Interviewer: The target is bacterial Immunity protein 10: MEEIAFKAKVITATKSSKDNYYMVGLADDEYNYEKYILFQRPIKLDKDDDPEADSNGLYAECNGDVCYNGCRAATLTSQSFRFEFDDSIIVVDVTDVKIGKRFIAYSREIFKELLKLPDNSIL

The starting minibinder is: GRRVLWYRSPGYHPFAVIVESDDDDEDRDVDFDVRFRPDDADEDFNVSFTIPYRDLDIEADDDGELDVTVSVRAYGYDLSFTIDEDDLN

Computed backbone of the complex, before any changes:
Amino acid sequence: MEEIAFKAKVITATKSSKDNYYMVGLADDEYNYEKYILFQRPIKLDKDDDPEADSNGLYAECNGDVCYNGCRAATLTSQSFRFEFDDSIIVVDVTDVKIGKRFIAYSREIFKELLKLPDNSIL
Amino acid sequence: GRRVLWYRSPGYHPFAVIVESDDDDEDRDVDFDVRFRPDDADEDFNVSFTIPYRDLDIEADDDGELDVTVSVRAYGYDLSFTIDEDDLN
Repeated sequence: MEEIAFKAKVITATKSSKDNYYMVGLADDEYNYEKYILFQRPIKLDKDDDPEADSNGLYAECNGDVCYNGCRAATLTSQSFRFEFDDSIIVVDVTDVKIGKRFIAYSREIFKELLKLPDNSIL
Repeated sequence: GRRVLWYRSPGYHPFAVIVESDDDDEDRDVDFDVRFRPDDADEDFNVSFTIPYRDLDIEADDDGELDVTVSVRAYGYDLSFTIDEDDLN
């Protein structure tokens, strides 16, 4: 089990109807980020593709490594955003960033049932 | 205000955009600093440019929220991304 950890200096939540995604991302720097993780999910599913196709799935990218449908759990608290994969865990300290309603809303769209919010005060 | 946002465009790694503008000036310029990496390149490129707010391509999305489409050509690449209009403040 590999563990990757960093402290977020920036978080972002974006969507694009044109490019068909919701995205949330966390990085250790505004400009020259060395450690980052981001997740994307399509806003509208492609009905001509299989439900298990990468085009309909949960995209993850961490430090250049790309994975579709590999995230098993995403736990967000006031202290950290923790992501579990089959062979790795990524823990992002979020104590220096403000977790806004849009970030939470897009995280719900991206992770769906995988998102755990054990601390109701984050809401 | 100044914001750092991440976007995706086909043919590129996810990329960072720094957006800076004066929040209260309807005649304002919007400054963009884009750091992007094309899928066929092994390095990042950076381009900076300014668009007057009134020249921005603003359209409503499916939810009725205003989206701004930005297109730039630099280093022989064409890059396009969409910003939530609220992020320009």

Designer: All structures and outcomes here are computed, not measured by experiment.

Interviewer: The first step edits binder Ser9 to Arg and Arg35 to Leu. Ser9 grazes target Asp19, and Arg35 has no lasting contact. Tighter, looser or the same binding?

Designer: Looser, by prediction, so the start remains the running best. No reliable bound structure emerges to explain why or to separate the edits.

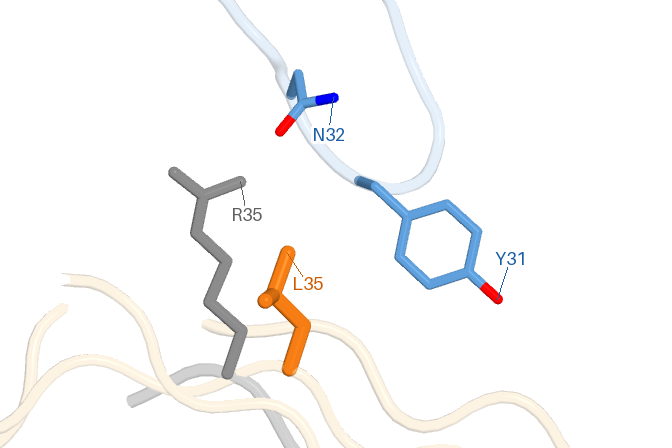
Binder Arg35 to Leu near target Tyr31 and Asn32, with the old side chain gray, the new one orange and target residues blue. The close-ups each come from a single predicted structure, whose polar contacts are dashed; the discussion ignores those that don't recur across predictions.

Interviewer: Binder loop residue Arg8 packs against and hydrogen-bonds to target Tyr21 and Gln40. Is binding better or worse after Arg8 to Lys?

Designer: Better, as modelled, and this becomes the running best. Lysine keeps the backbone hydrogen bond to target Tyr21, while binder Ser9 bonds to target Asp19 and binder Pro14 engages target Tyr33 and Tyr36. The slimmer side chain may let the loop settle.

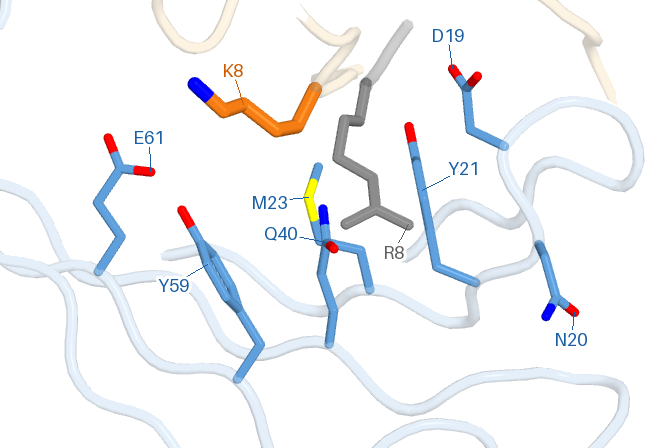
Binder Arg8 to Lys near target Tyr21, Gln40 and Glu61.

Interviewer: Binder Trp6, on the first strand, lies against target Thr12, Ala27, Tyr33, Tyr36 and Leu38. What happens with Trp6 to Phe?

Designer: Predicted binding deteriorates, so tryptophan stays. Phenylalanine packs similarly, but its backbone hydrogen bond to target Thr14 is gone, as is binder Lys8's to target Tyr21. The strand may shift to accommodate this ring.

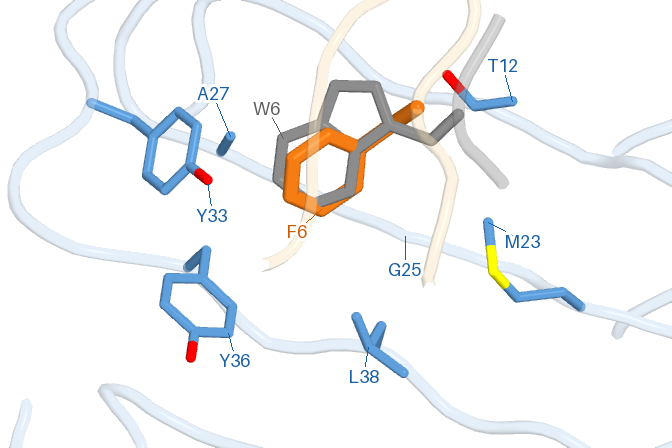
Binder Trp6 to Phe among target Thr12, Ala27, Tyr33 and Tyr36.

Interviewer: Binder Ala16, on the second strand, touches target Tyr31. Your verdict on Ala16 to Gln?

Designer: Looser in the model, so it is dropped. Glutamine bonds to the backbone of target Glu30, but binder Ser9 and Pro14 lose their recent gains, suggesting that the extra bulk displaces the loop.

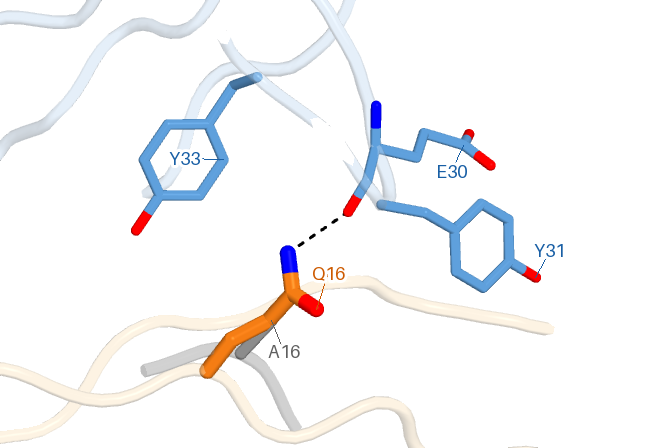
Binder Ala16 to Gln near target Glu30, Tyr31 and Tyr33.

Interviewer: Binder Lys8 bonds to target Tyr21, and binder Ile18 rests on target Tyr31. Better or worse after Lys8 to Leu with Ile18 to Val?

Designer: Far worse, by prediction, and neither is kept. The pair removes a charge and trims a hydrophobic side chain, but without a dependable bound structure the cause is unclear.

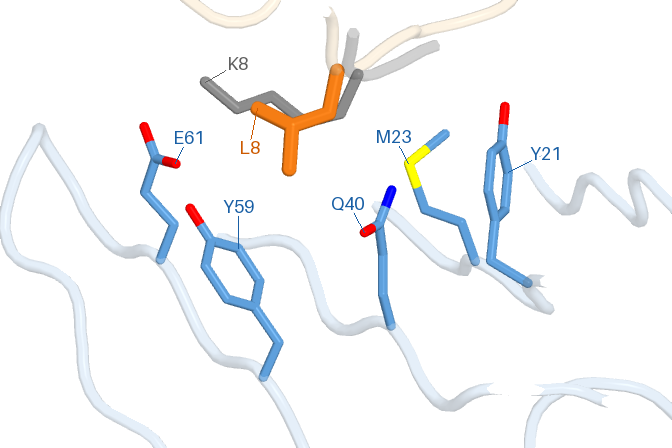
Binder Lys8 to Leu near target Tyr21, Tyr59 and Glu61.

Interviewer: Binder Leu5 touches target Thr14, while binder Trp6 covers the patch around target Ala27. What happens with Leu5 to His and Trp6 to Thr?

Designer: Computed binding deteriorates sharply, so both are discarded. The binder cannot be placed reliably. Small, polar threonine may cover that largely hydrophobic patch poorly, though histidine could contribute.

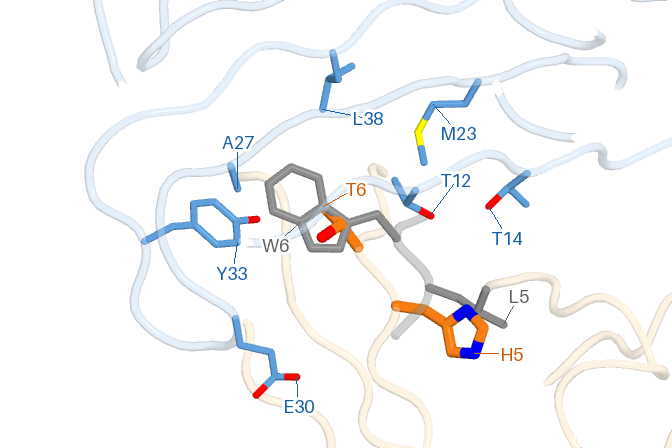
Binder Leu5 to His and Trp6 to Thr near target Thr12, Thr14 and Tyr33.

Interviewer: Binder Val4 contacts target Val10 and Glu30, and binder Ile18 contacts target Tyr31. Your verdict on Val4 to Tyr with Ile18 to Lys?

Designer: Looser, as predicted, leaving the running best unchanged. Tyrosine retains only target Glu30, lysine leaves target Tyr31, and binder Trp6 loses its backbone bond to target Thr12. Crowding or lost hydrophobic packing could be responsible.

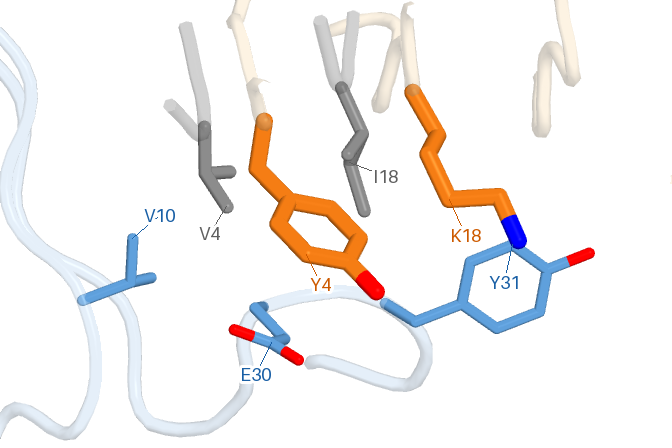
Binder Val4 to Tyr and Ile18 to Lys near target Val10, Glu30 and Tyr31.

Interviewer: Binder Tyr7 leans on target Thr14, and binder Asp67, on the sixth strand, hardly reaches target Lys15 and Ser17. Better or worse after Tyr7 to Leu and Asp67 to Glu?

Designer: Better in the model, and both carry forward. Leucine still touches target Thr14. Glutamate forms a salt bridge with target Lys15, meets Ser16 and hydrogen-bonds to Ser17. Its extra reach plausibly helps, though neither edit is tested alone.

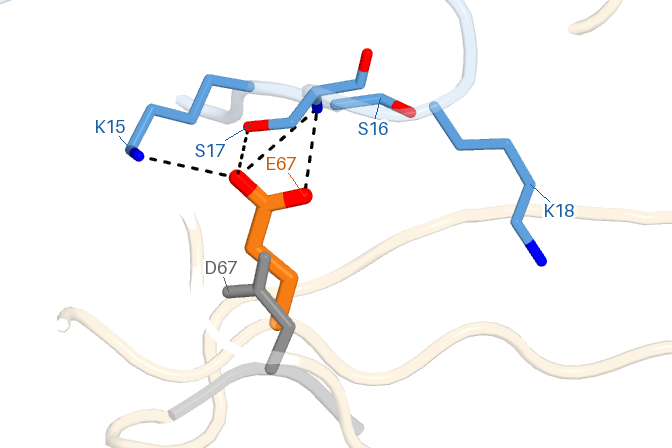
Binder Asp67 to Glu near target Lys15, Ser16 and Ser17.

Interviewer: Binder Asp84, on the seventh strand, makes a salt bridge with target Arg102. What happens with Asp84 to Gln?

Designer: Binding is expected to improve, giving a new running best. Glutamine stays against target Arg102 and bonds to the backbone of target Lys15, while binder Asp86 takes up the salt bridge. The binder seems to gain a hydrogen bond without sacrificing charge pairing.

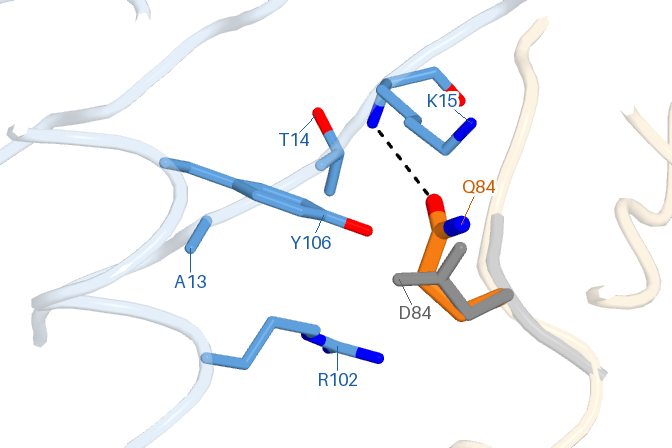
Binder Asp84 to Gln near target Lys15 and Arg102.

Interviewer: Binder Val4 touches target Glu30, and binder Trp6 now spreads widely, reaching target Val10, Met23 and Leu38. Your verdict on Val4 to Ala with Trp6 to Leu?

Designer: Tighter, by prediction, and both join the running best. Leucine keeps the backbone bond to target Thr12 and nestles against Gly25, Ala27, Tyr33 and Tyr36. Alanine still touches target Glu30, which regains a salt bridge with binder Arg2. Together, the smaller side chains may seat the strand better.

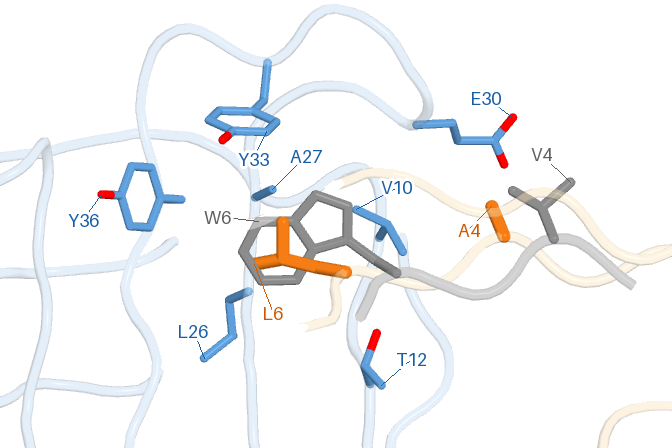
Binder Val4 to Ala and Trp6 to Leu near target Ala27, Glu30, Tyr33 and Tyr36.

Interviewer: Binder Pro14 makes a backbone bond to target Tyr33 and touches target Tyr36, Leu38 and Glu61. Better or worse after Pro14 to Leu?

Designer: Worse, as modelled, so proline stays. Leucine contacts both tyrosines but loses the bond and the other packing. Proline's rigid ring probably shapes this loop.

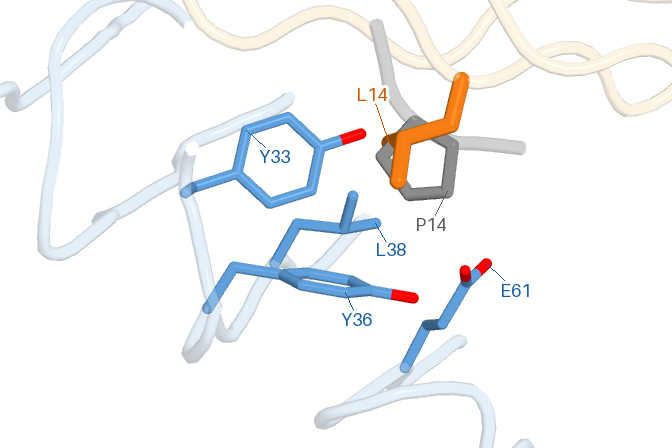
Binder Pro14 to Leu near target Tyr33, Tyr36, Leu38 and Glu61.

Interviewer: Binder Lys8 now touches target Leu38 and pairs with Glu61, while binder Gln84 bonds to target Lys15. What happens with Lys8 to Arg and Gln84 to Asp?

Designer: Predicted binding deteriorates, so neither reversal is kept. Arginine adds hydrogen bonds to target Gln40 and Tyr59. Aspartate pairs with target Arg102 and bonds to Tyr106, but leaves Lys15. These contacts alone don't explain the result, although it agrees with the earlier single edits.

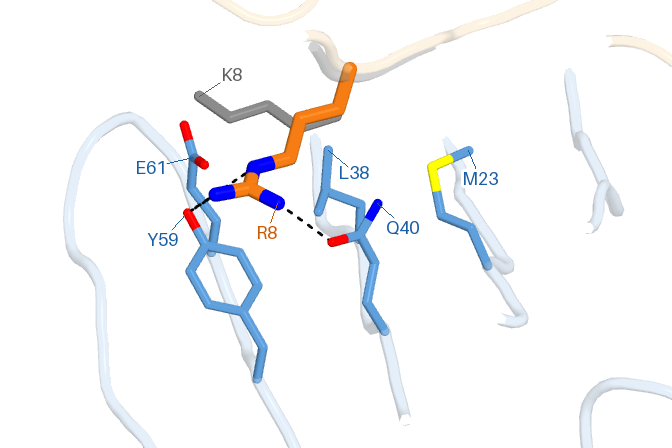
Binder Lys8 to Arg near target Gln40, Tyr59 and Glu61.

Interviewer: Your verdict on binder Lys8 to Leu alone, given that lysine's salt bridge with target Glu61?

Designer: About the same, by prediction, so lysine stays. Leucine lies against target Leu38 and Tyr59, perhaps offsetting the lost bridge. That casts suspicion on Ile18 to Val in the earlier pair, though the surrounding binder has changed.

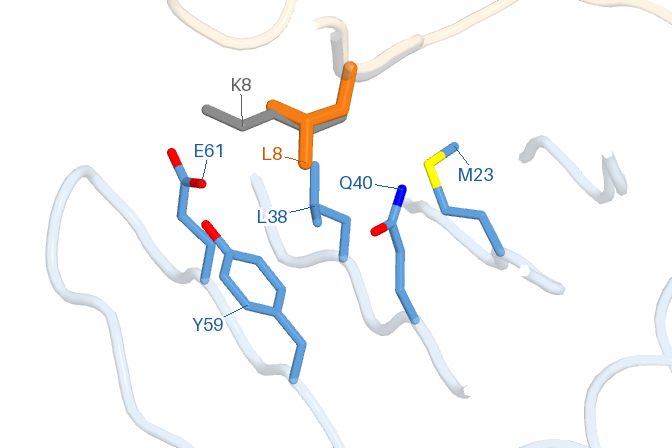
Binder Lys8 to Leu near target Leu38, Tyr59 and Glu61.

Interviewer: Binder loop residues Asp86 and Asp87 both pair with target Arg102. Better or worse after Asp86 to Ile and Asp87 to Gly?

Designer: Worse in the model, and the aspartates stay. Neither replacement holds a target contact, suggesting that negative charge is useful beside this helical arginine.

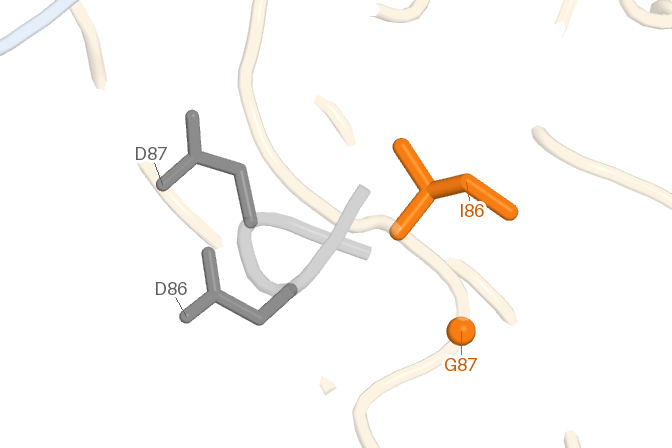
Binder Asp86 to Ile and Asp87 to Gly, with the old binder laid onto the new pose.

Interviewer: Binder Asp63, in a loop, only brushes target Lys15. What happens with Asp63 to Asn?

Designer: Binding is expected to stay level, and the running best stands. Asparagine makes no lasting contact, so the charge probably contributes little.

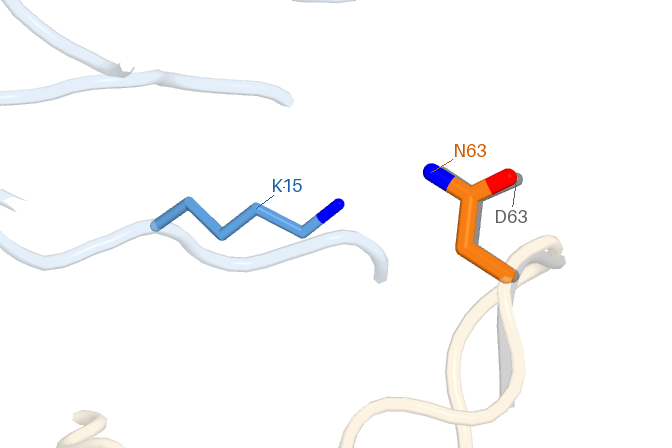
Binder Asp63 to Asn near target Lys15.

Interviewer: And your verdict on binder Asp63 to Leu, at that same glancing contact?

Designer: Much the same computed binding, so it isn't adopted. Leucine also finds no stable partner, which suggests a peripheral position.

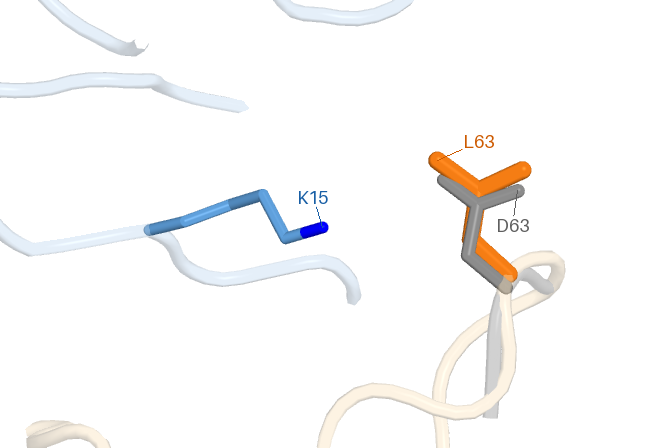
Binder Asp63 to Leu near target Lys15.

Interviewer: Binder Glu65, on the sixth strand, skims target Tyr106. Better or worse after Glu65 to Ile?

Designer: Neither, as predicted binding is similar, and glutamate stays. Isoleucine also just grazes that ring, probably too lightly for its chemistry to matter.

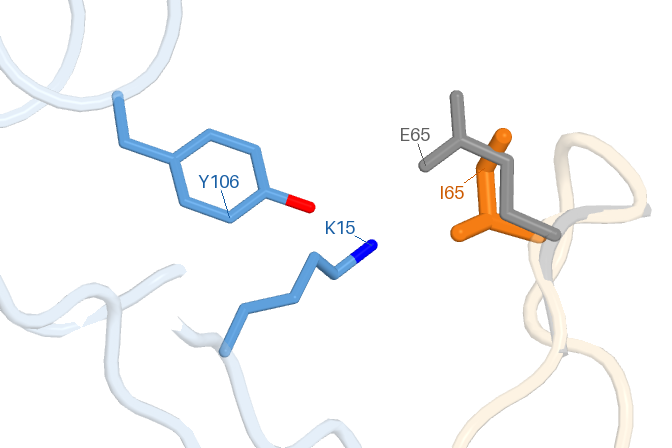
Binder Glu65 to Ile near target Lys15 and Tyr106.

Interviewer: Binder Arg35, on the third strand, now touches target Tyr31 and bonds to Asn32, while binder Asp87 pairs with target Arg102. What happens with Arg35 to Phe and Asp87 to Trp?

Designer: Modelled binding deteriorates, so both are dropped. Phenylalanine keeps target Tyr31 and tryptophan reaches target Ala13 and Thr14, but binder Ile18 loses its contact. The aromatic packing apparently cannot repay that loss plus the missing hydrogen bond and salt bridge.

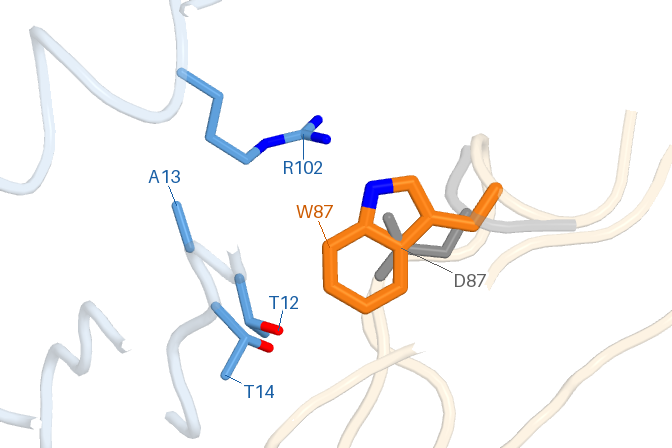
Binder Asp87 to Trp near target Ala13, Thr14 and Arg102.

Interviewer: Which design is best overall?

Designer: The one carrying Val4 to Ala, Trp6 to Leu, Tyr7 to Leu, Arg8 to Lys, Asp67 to Glu and Asp84 to Gln. Its interface is confidently modelled, and it is predicted to bind far better than the start.

Its sequence is: GRRALLLKSPGYHPFAVIVESDDDDEDRDVDFDVRFRPDDADEDFNVSFTIPYRDLDIEADDDGELEVTVSVRAYGYDLSFTIQEDDLN

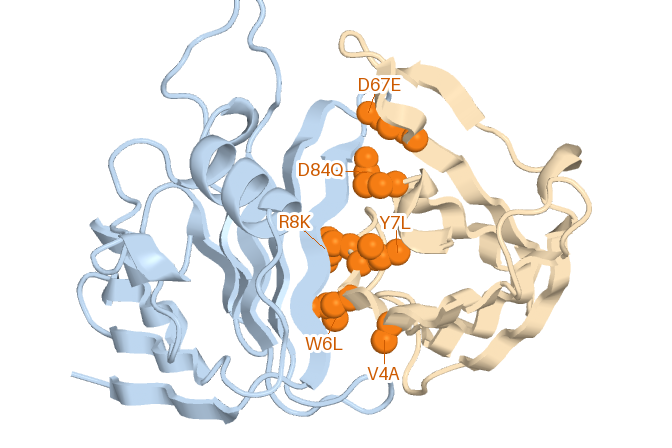
The final complex, with the target pale blue, the binder pale orange and side chains that differ from the start as orange spheres.

Interviewer: What does this target want from a binder?

Designer: The predictions favor a first strand whose backbone bonds to target Thr12, with binder Leu6, accompanied by small Ala4, against the patch around target Ala27 and Tyr33. They favor rigid binder Pro14 nearby, and small Ala16 and probably hydrophobic Ile18 against target Tyr31. At binder position 8, lysine outranks arginine, and leucine can match lysine.

On the polar side, they favor binder Gln84 reaching the backbone of target Lys15, binder Glu67 (tested only with Leu7) reaching target Ser17, and acidic residues at binder positions 86 and 87 facing target Arg102. Binder positions 63 and 65 appear tolerant.

They disfavor phenylalanine at binder position 6, leucine at 14, glutamine at 16, His5 paired with Thr6, and aromatics replacing Arg35 and Asp87 together. A larger side chain with more contacts does not necessarily improve predicted binding.